The starting design was a 122-residue nanobody (VHH) directed at a PEBP-like protein from leotiomyceta, and it had no position on that target that could be modelled with confidence. All structures and outcomes here are computational predictions, and none has been tested experimentally.

Target sequence: MPAQAVSTALAALEEDPSKALGLSFAKNANIQPGQFIPRADALSAPTLSLPTSTTSPSQTYLVICLDLDPPFASFPFAGPINHWLQSAFRLSPPSSSSPSSANNNLITTDPFIINYFRPGPPPGAGPHRYLFLLYEQPENFDVKDHAPKDGKEVGVLPRIRWDLEGWERRVGVGGVVAANWFRSK

Starting nanobody: QVQLVESGGGLVQAGGSLRLSCAASGRGSSIITMGWFRQAPGKERDIVAAIEMPTGETYYADSVKGRFTISRDNAKNTVYLQMNSLKPEDTAVYYCNAIYIDLRDDYFGTSWGQGTQVTVSS

Co-folded model of the target and the binder:
């Protein structure tokens, strides 16, 4: 059974795609839920933006990216794999070069908790679904309690069969506030 | 990198049995899962069964549940597929697959065997 947050997020996106979390890569702006993105276009983490109706200037957010389909979409027994976990996203300040544009872009200066790892379905697997979940960051969250002490990139074994529900309870997050997904291979 | 050598295919009457073997070799790798896929002529390659190498947990396609059993021998880095109650629709080339971590690069890899033919006559 997929985690409750995953099922809920996918259902909400199907009901109203206009509330999707903003995702953009250099070659692929404003990704729509379910869009195909070649792995070569997703080598680095996407930029994130909030849907306009959910903004609060002081609120910080956590993001997690999950591969739902490893190793194969028809038989995803290694899933979900955690591809990214990062804290302290907040609305970027308006720039002097673009003061009049609505800017819901999220930025962070926190170190990664789990560094972004590019899409990588095995050859022959077909595309996998990469789901991004955004949570409001709990008031008492401190990245130093969660990030690797040595700053080293996280290997693949801690990412496999990620226990999303256990993580949600340990951190104390509420429900997902925005989500989006793309397919990649 | 991981190299896979399959064996055990052949021709069998409907209702019969075959046992496939797949031996994995390769230094600097940690195998996460091994499994079997099959491909009939003109069809896509489909999952049959898989096993998590560290835990022994198994997974089966619905079409083979109750008839096929995947097992492992970690001392030999080998997996087996016991195929019982074979049907003509099981006729296919069977491919061994491994998902592994290349310990030098900390990177997912996959390997496929060369395939072994299973033919089930009515």
């Amino acid at each position: 059974m997929p985690a409750q947050a995953v099922s809920t997020a996918l259902a909400a996106l199907e009901e109203d795609p206009s509330k999707a979390l903003g995702l953009s890569f250099a070659k692929n702006a404003n990704i729509q839920p379910g869009q195909f993105i070649p792995r070569a276009d997703a080598l680095s983490a996407p930029t994130l933006s909030l849907p306009t109706s959910t903004t609060s200037p002081s609120q910080t957010y956590l993001v997690i990216c999950l591969d739902l389909d490893p190793p194969f979409a028809s038989f995803p027994f290694a899933g979900p794999i955690n591809h990214w976990l990062q804290s302290a996203f907040r609305l970027s300040p308006p720039s002097s070069s673009s003061p009049s544009s609505a800017n819901n872009n999220l930025i962070t200066t926190d170190p990664f908790i789990i560094n972004y790892f590019r899409p990588g379905p095995p050859p022959g697997a077909g595309p996998h679904r990469y789901l991004f979940l955004l949570y409001e960051q709990p008031e008492n969250f401190d990245v130093k309690d969660h990030a690797p002490k040595d700053g080293k990139e996280v290997g693949v074994l801690p990412r496999i069969r990620w226990d999303l529900e256990g993580w949600e309870r340990r951190v104390g997050v509420g429900g997902v506030v925005a989500a989006n997904w793309f397919r990649s291979k | 990198q991981v190299q896979l050598v399959e064996s055990g295919g052949g021709l069998v009457q409907a209702g019969g049995s075959l046992r496939l073997s797949c031996a994995a070799s390769g230094r600097g790798s940690s195998i996460i899962t091994m499994g079997w896929f099959r491909q009939a002529p003109g069809k896509e390659r489909d999952i049959v069964a898989a096993i998590e190498m560290p835990t022994g947990e198994t997974y089966y396609a619905d079409s083979v549940k109750g008839r096929f059993t995947i097992s492992r021998d970690n001392a030999k880095n080998t997996v087996y597929l016991q195929m019982n109650s074979l049907k003509p629709e099981d006729t296919a080339v069977y491919y061994c697959n491994a998902i592994y971590i290349d310990l030098r690069d900390d990177y997912f890899g996959t390997s496929w065997g060369q395939g072994t033919q299973v033919t089930v006559s009515s």

Residues are numbered sequentially along each chain, without an antibody numbering scheme. Every mutation was made in the binder, on the best design so far.

The first mutant, Y107→E, exchanged an aromatic ring in CDR3 for an acid. The tyrosine had no partner that could be reliably assigned. The mutation appeared to have no real effect on predicted binding. The nanobody's placement remained uncertain, and the starting design was retained.

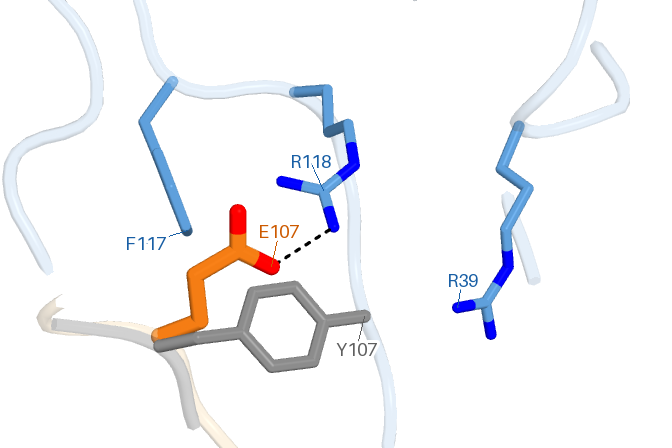
Y107→E near target R39, F117 and R118, with the old side chain in gray, the new one in orange and target residues in blue. Dashes in these pictures mark polar contacts in a single prediction; the text goes by what most predictions agree on, which may be fewer bonds.

A50→D put a negative charge in place of a small CDR2 side chain whose contacts were unknown. When it was made, predicted binding went down, and it was dropped. There was still no dependable pose, so a penalty for burying the charge was only a possibility.

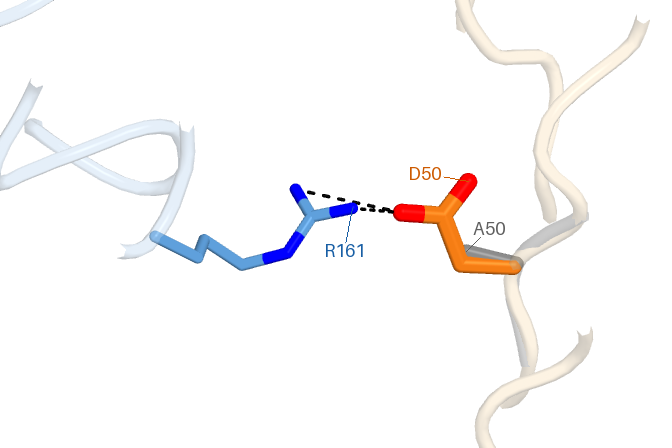
A50→D near target R161, with the old binder laid onto the new pose.

D106→I replaced a CDR3 aspartate, also without established contacts, with a branched hydrocarbon. The complex was predicted to bind less tightly than the best design so far. Isoleucine gave up both charge and side-chain hydrogen bonding, but the model was too uncertain to show whether either mattered.

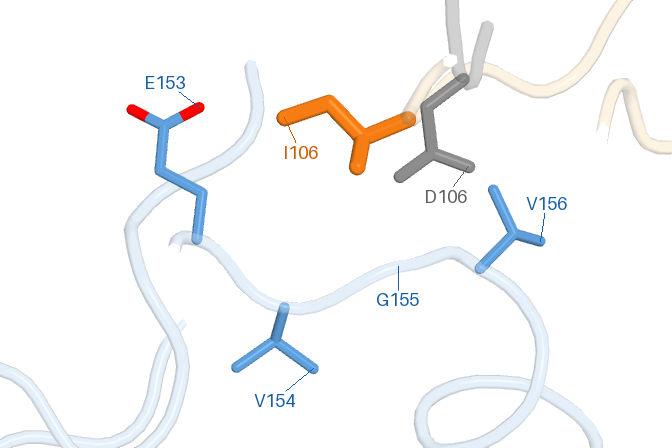
D106→I beside target E153, V154, G155 and V156.

I101→Y placed a larger, aromatic residue in CDR3, where the isoleucine had no known partner. The variant showed a loss in computed affinity and was set aside. The ring may have been too bulky, although no trustworthy contacts supported that reading.

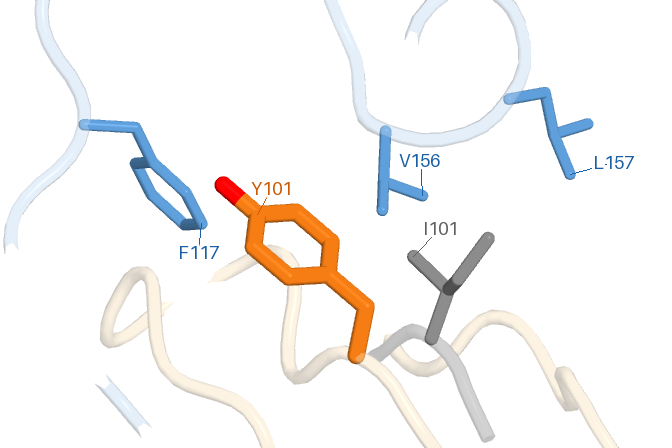
I101→Y with target F117, V156 and L157.

T110→V swapped a hydroxyl for a methyl on a CDR3 threonine whose surroundings were unresolved. With it, the binder's modelled hold on the target was essentially unchanged. This similarly shaped side chain left the pose as doubtful as before and was not adopted.

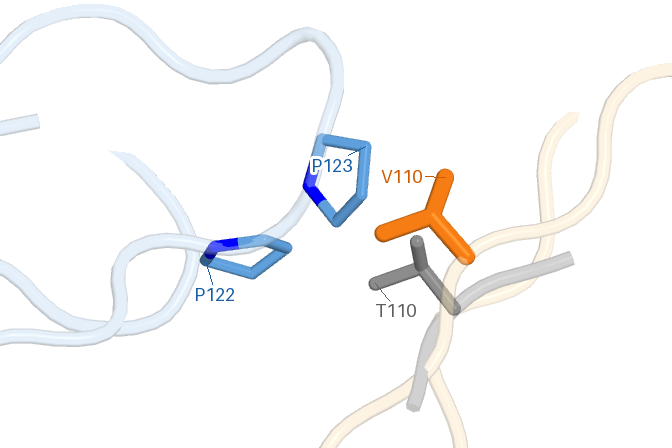
T110→V next to target P122 and P123.

I32→L in CDR1 and E52→Q in CDR2 came together, reshaping a hydrophobic side chain and neutralizing an acid. Neither original residue had defined contacts. The pair appeared to make little difference to predicted binding. No convincing pose emerged to separate their effects, and neither was kept.

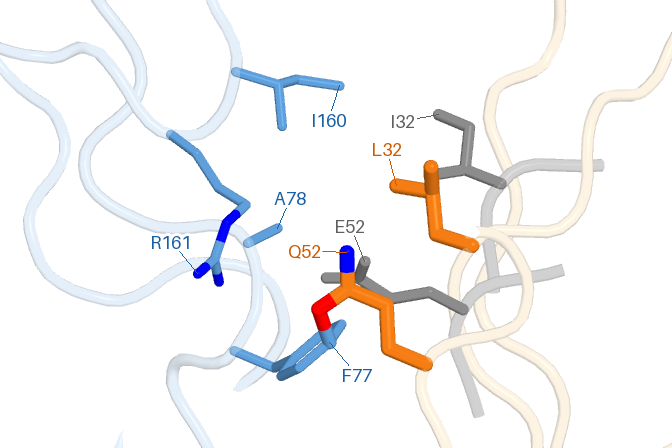
I32→L and E52→Q with target F77, A78, I160 and R161.

D106→L tried another hydrophobic residue in place of the CDR3 aspartate, whose partners were still unknown. Predicted binding went down, and the mutation was discarded. No reliable contacts explained this, but the losses with both leucine and isoleucine suggested that the position favored the aspartate's polarity or compactness.

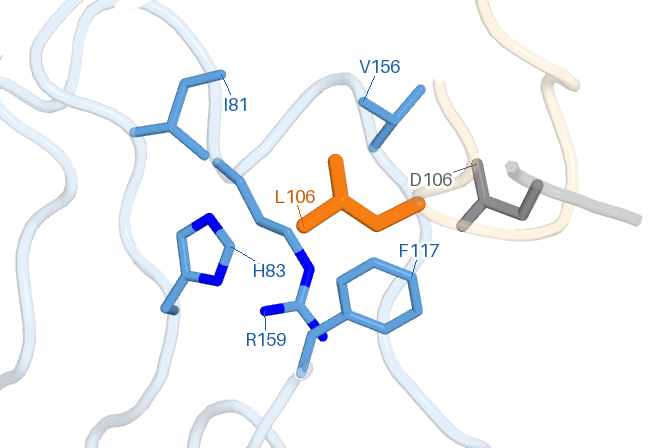
D106→L near target I81, H83, F117, V156 and R159, with the old binder laid onto the new pose.

E57→D shortened a CDR2 acid that had no assigned partner. The complex was predicted to bind about as tightly as the best design so far. Drawing the charge closer to the backbone did not settle the pose, so the glutamate stayed.

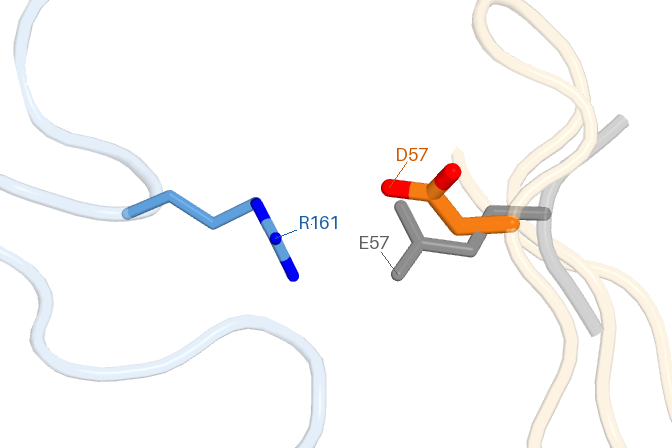
E57→D near target R161.

A50→K and I101→V combined a long, positive side chain in CDR2 with a smaller hydrophobic one in CDR3, at positions whose contacts remained undefined. The variant lost computed affinity and was rejected. Its placement was again unreliable. Position 50 might have disliked charge of either sign, but this double mutant could not assign the blame.

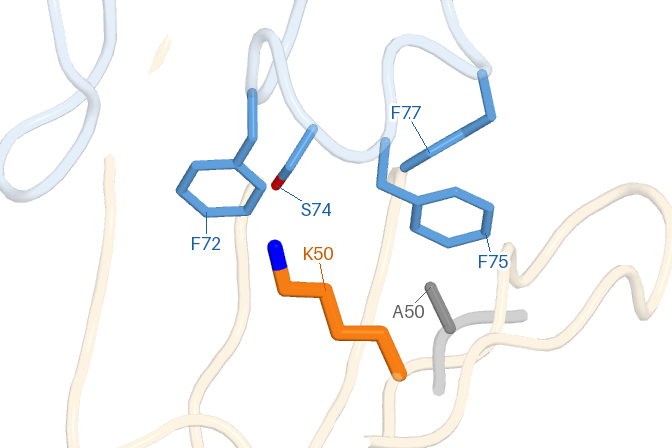
A50→K among target F72, S74, F75 and F77.

A50→V enlarged the same alanine, still without known contacts, while keeping it nonpolar. The modelled hold on the target hardly changed, and the alanine was retained. The valine only grazed target F77. Taken with the charged variants, this suggested that a small, uncharged side chain suited the position.

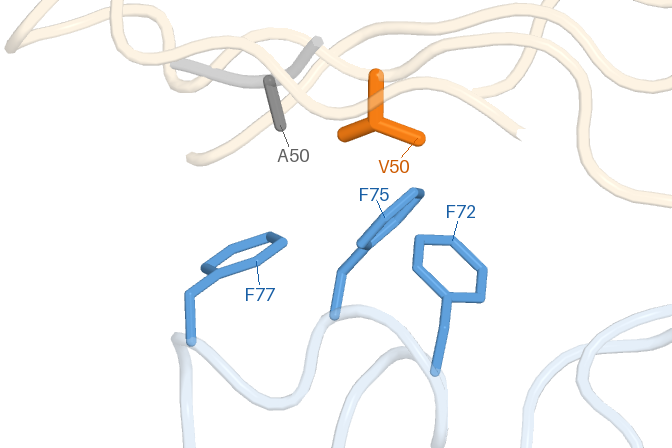
A50→V with target F72, F75 and F77.

E52→D and P54→K shortened an acid in CDR2 and replaced a nearby proline with lysine. Neither old residue had a dependable contact. The pair appeared to improve predicted binding greatly, and this mutant became the best design so far. The nanobody now had a defined pose, in which its D52 lay against target F77 and formed a salt bridge with target R161. Its K54 was also near that arginine, an unfavorable pairing of like charges. The shorter acid may have anchored CDR2, or removing the proline may have let the loop adjust. Neither mutation was tested alone, so the gain belonged to the pair.

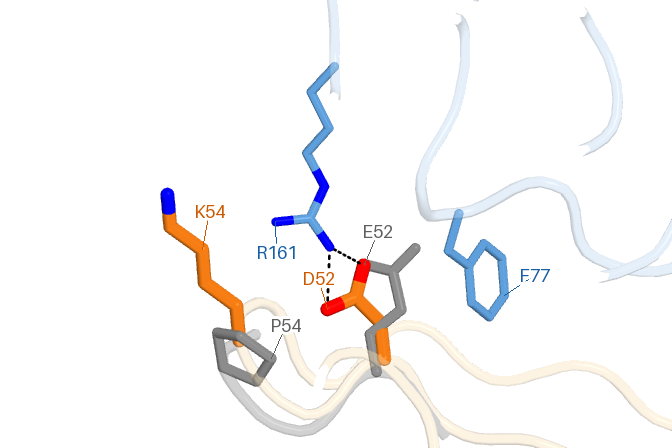
E52→D and P54→K with target F77 and R161, the old binder laid onto the new pose.

T110→Q lengthened the polar CDR3 residue that now rested against target P122. Predicted binding went up, and the mutation was carried forward. The glutamine made a hydrogen bond to the backbone of target P123. Proline has no backbone NH, but its carbonyl can accept a hydrogen bond, and the longer amide side chain probably reached it where threonine could not.

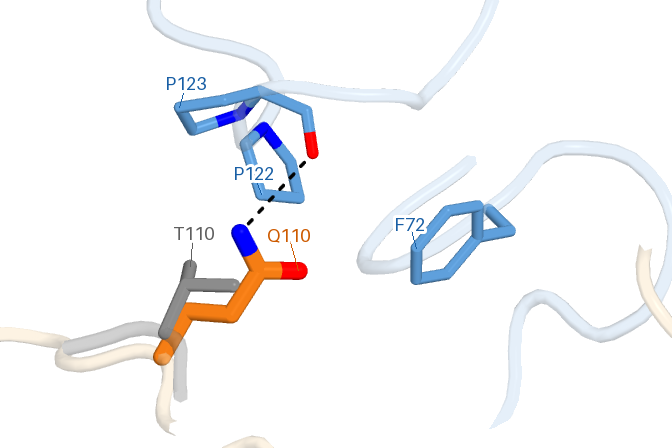
T110→Q with target F72, P122 and P123.

I99→L moved the branch point of a CDR3 side chain that packed against target P71, F72 and P122. The complex was predicted to bind far less tightly than the best design so far, and isoleucine was kept. Leucine held on to target P71 but lost F72 and P122. The two residues have the same size and similar hydrophobicity, so shape was the likely issue: isoleucine seemed to fit between separate target loops in a way that leucine could not.

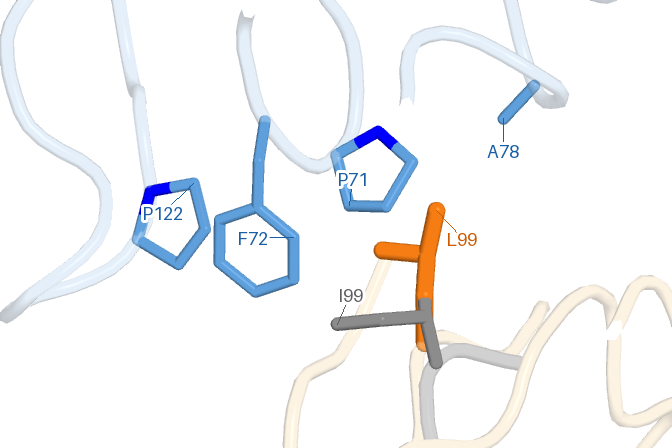
I99→L among target P71, F72, A78 and P122.

Q110→F put an aromatic ring in place of the amide that bonded to the backbone of target P123. The variant suffered a large loss in computed affinity and was dropped. The ring lay against target P122 and P123, but the hydrogen bond was gone. Elsewhere, binder I32 lost target A78, binder T33 lost target P71, and binder I99 lost target P122. Aromatic rings often pack well on prolines, yet this one seemed to shift the binder away from its other contacts.

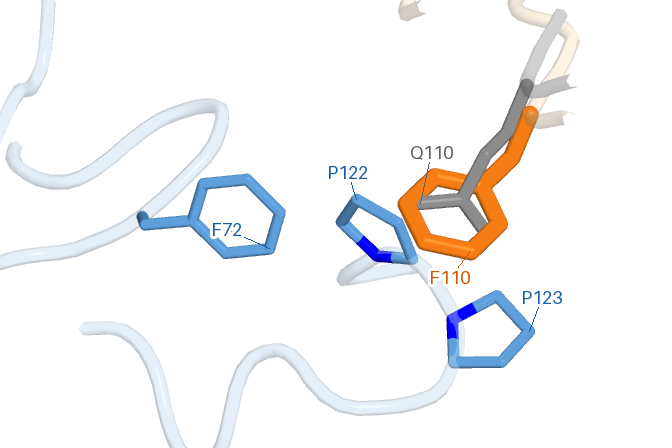
Q110→F with target F72, P122 and P123.

D52→E and I99→P were made together. The aspartate had touched target F77 and paired with R161, while the isoleucine had contacted target P71, F72 and P122. With both mutations, the modelled hold loosened sharply, and neither was kept. The glutamate still touched target F77 but made no salt bridge, and the proline kept target P71 and F72 but not P122. Binder T33 moved from target P71 to F75, binder I47 moved from target F75 to F72, and binder I32 lost target A78. The interface had apparently slipped, and either mutation could have been responsible.

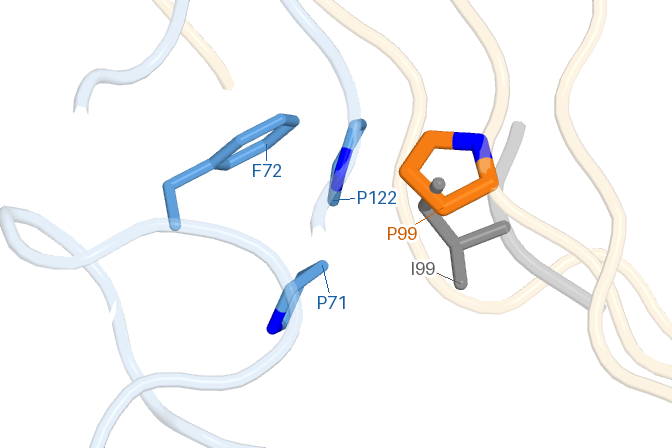
I99→P with target P71, F72 and P122.

T33→V removed the hydroxyl from a CDR1 threonine that sat against target P71 and F77. This appeared to impair predicted binding severely, so the threonine stayed. Valine kept those contacts and added target F75, while binder I32 lost target A78. These small changes did not readily explain so large a drop. The hydroxyl may have helped hold the binder's local structure, but that was conjecture.

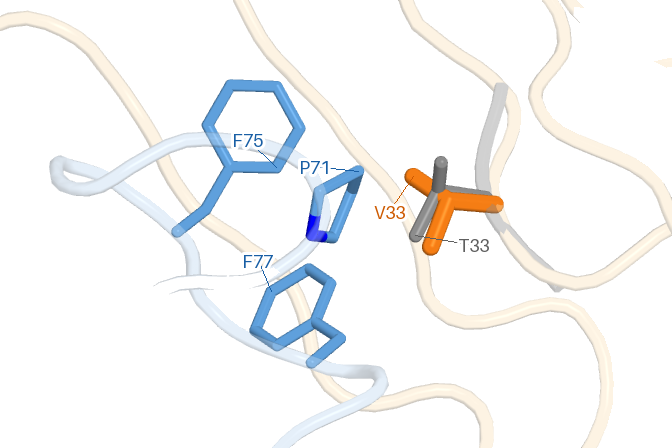
T33→V with target P71, F75 and F77.

Y107→K put a flexible, positive side chain in place of a CDR3 tyrosine that only brushed target V156. Predicted binding went up, and this mutant became the best design so far. The lysine itself made equally little contact. The change was next door, where binder D106 now packed on target V156, formed a backbone-to-backbone hydrogen bond with it, and bonded to the backbone of target L157. The benefit was probably indirect, with lysine letting CDR3 settle against the target. Glutamate here had made no difference, but it had been tried before the binder had a defined pose.

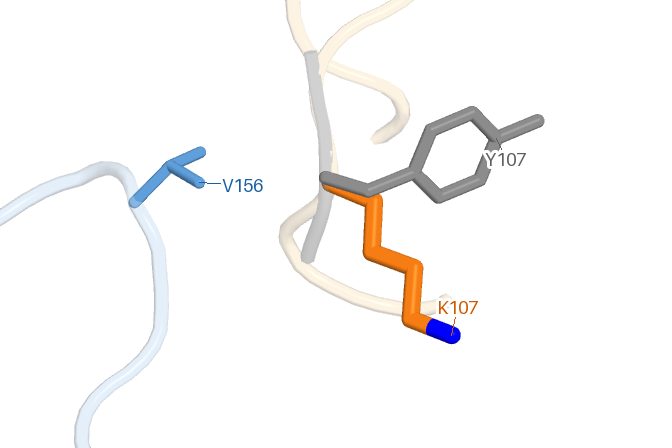
Y107→K beside target V156.

I101→V, this time alone, trimmed a methyl group from the CDR3 residue that contacted target V156 and L157. The complex was predicted to bind about as tightly as the best design so far, which was retained. Valine preserved both contacts, suggesting that the extra methyl contributed little.

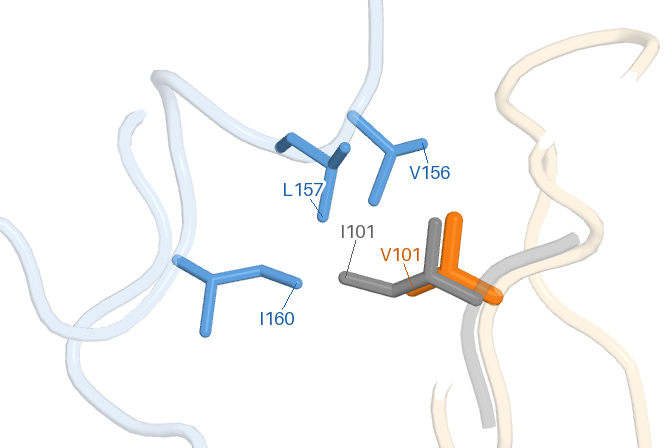
I101→V with target V156, L157 and I160.

The best design overall carried E52→D, P54→K, Y107→K and T110→Q. It had a confidently modelled interface and was predicted to bind far better than the starting nanobody.

Final nanobody: QVQLVESGGGLVQAGGSLRLSCAASGRGSSIITMGWFRQAPGKERDIVAAIDMKTGETYYADSVKGRFTISRDNAKNTVYLQMNSLKPEDTAVYYCNAIYIDLRDDKFGQSWGQGTQVTVSS

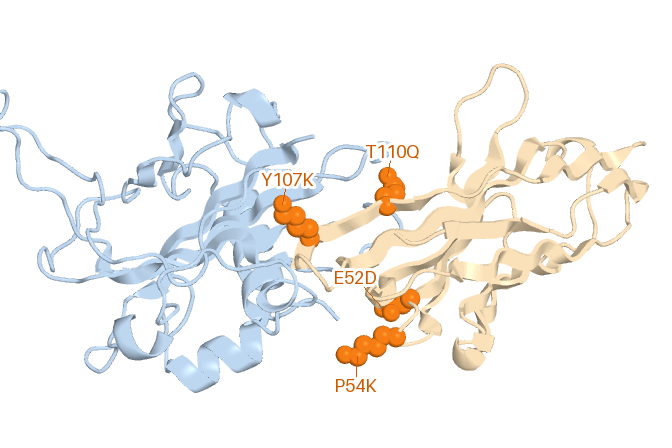
The whole final complex, with the target in pale blue, the binder in pale orange and the side chains that differ from the start as orange spheres.

The predictions favored a binder that closely covered the target's hydrophobic loop around P71, F72, F75 and F77. Binder F37, I47, A50 and Y59 gathered around target F75, so framework residues shared the work with the CDRs, while binder T33, D52 and E57 met target F77. Binder I99 linked target P71 and F72 to P122. At a neighboring patch, binder I101 lay on target V156 and L157, and binder F108 on target I81, V156 and I160. Isoleucine was preferred at binder position 99 and threonine at 33, whereas 101 accepted either isoleucine or valine.

Around this packing, the models favored well-placed polar groups on the binder: a short acid at 52 for target R161, an amide at 110 for the backbone of target P123, and aspartate at 106 for the backbone of target V156 and L157. Lysine at binder position 107 seemed to support that last interaction. Lysine at 54 ended up packed against target R161, but its own value remained unknown.

The predictions argued against leucine at binder position 99, valine at 33 and phenylalanine at 110. With less certainty, since the pose was then undefined, they also argued against charge at 50, tyrosine at 101 and hydrophobic replacements at 106. Although much of this target site was nonpolar, no mutation that made the binder more hydrophobic improved predicted binding.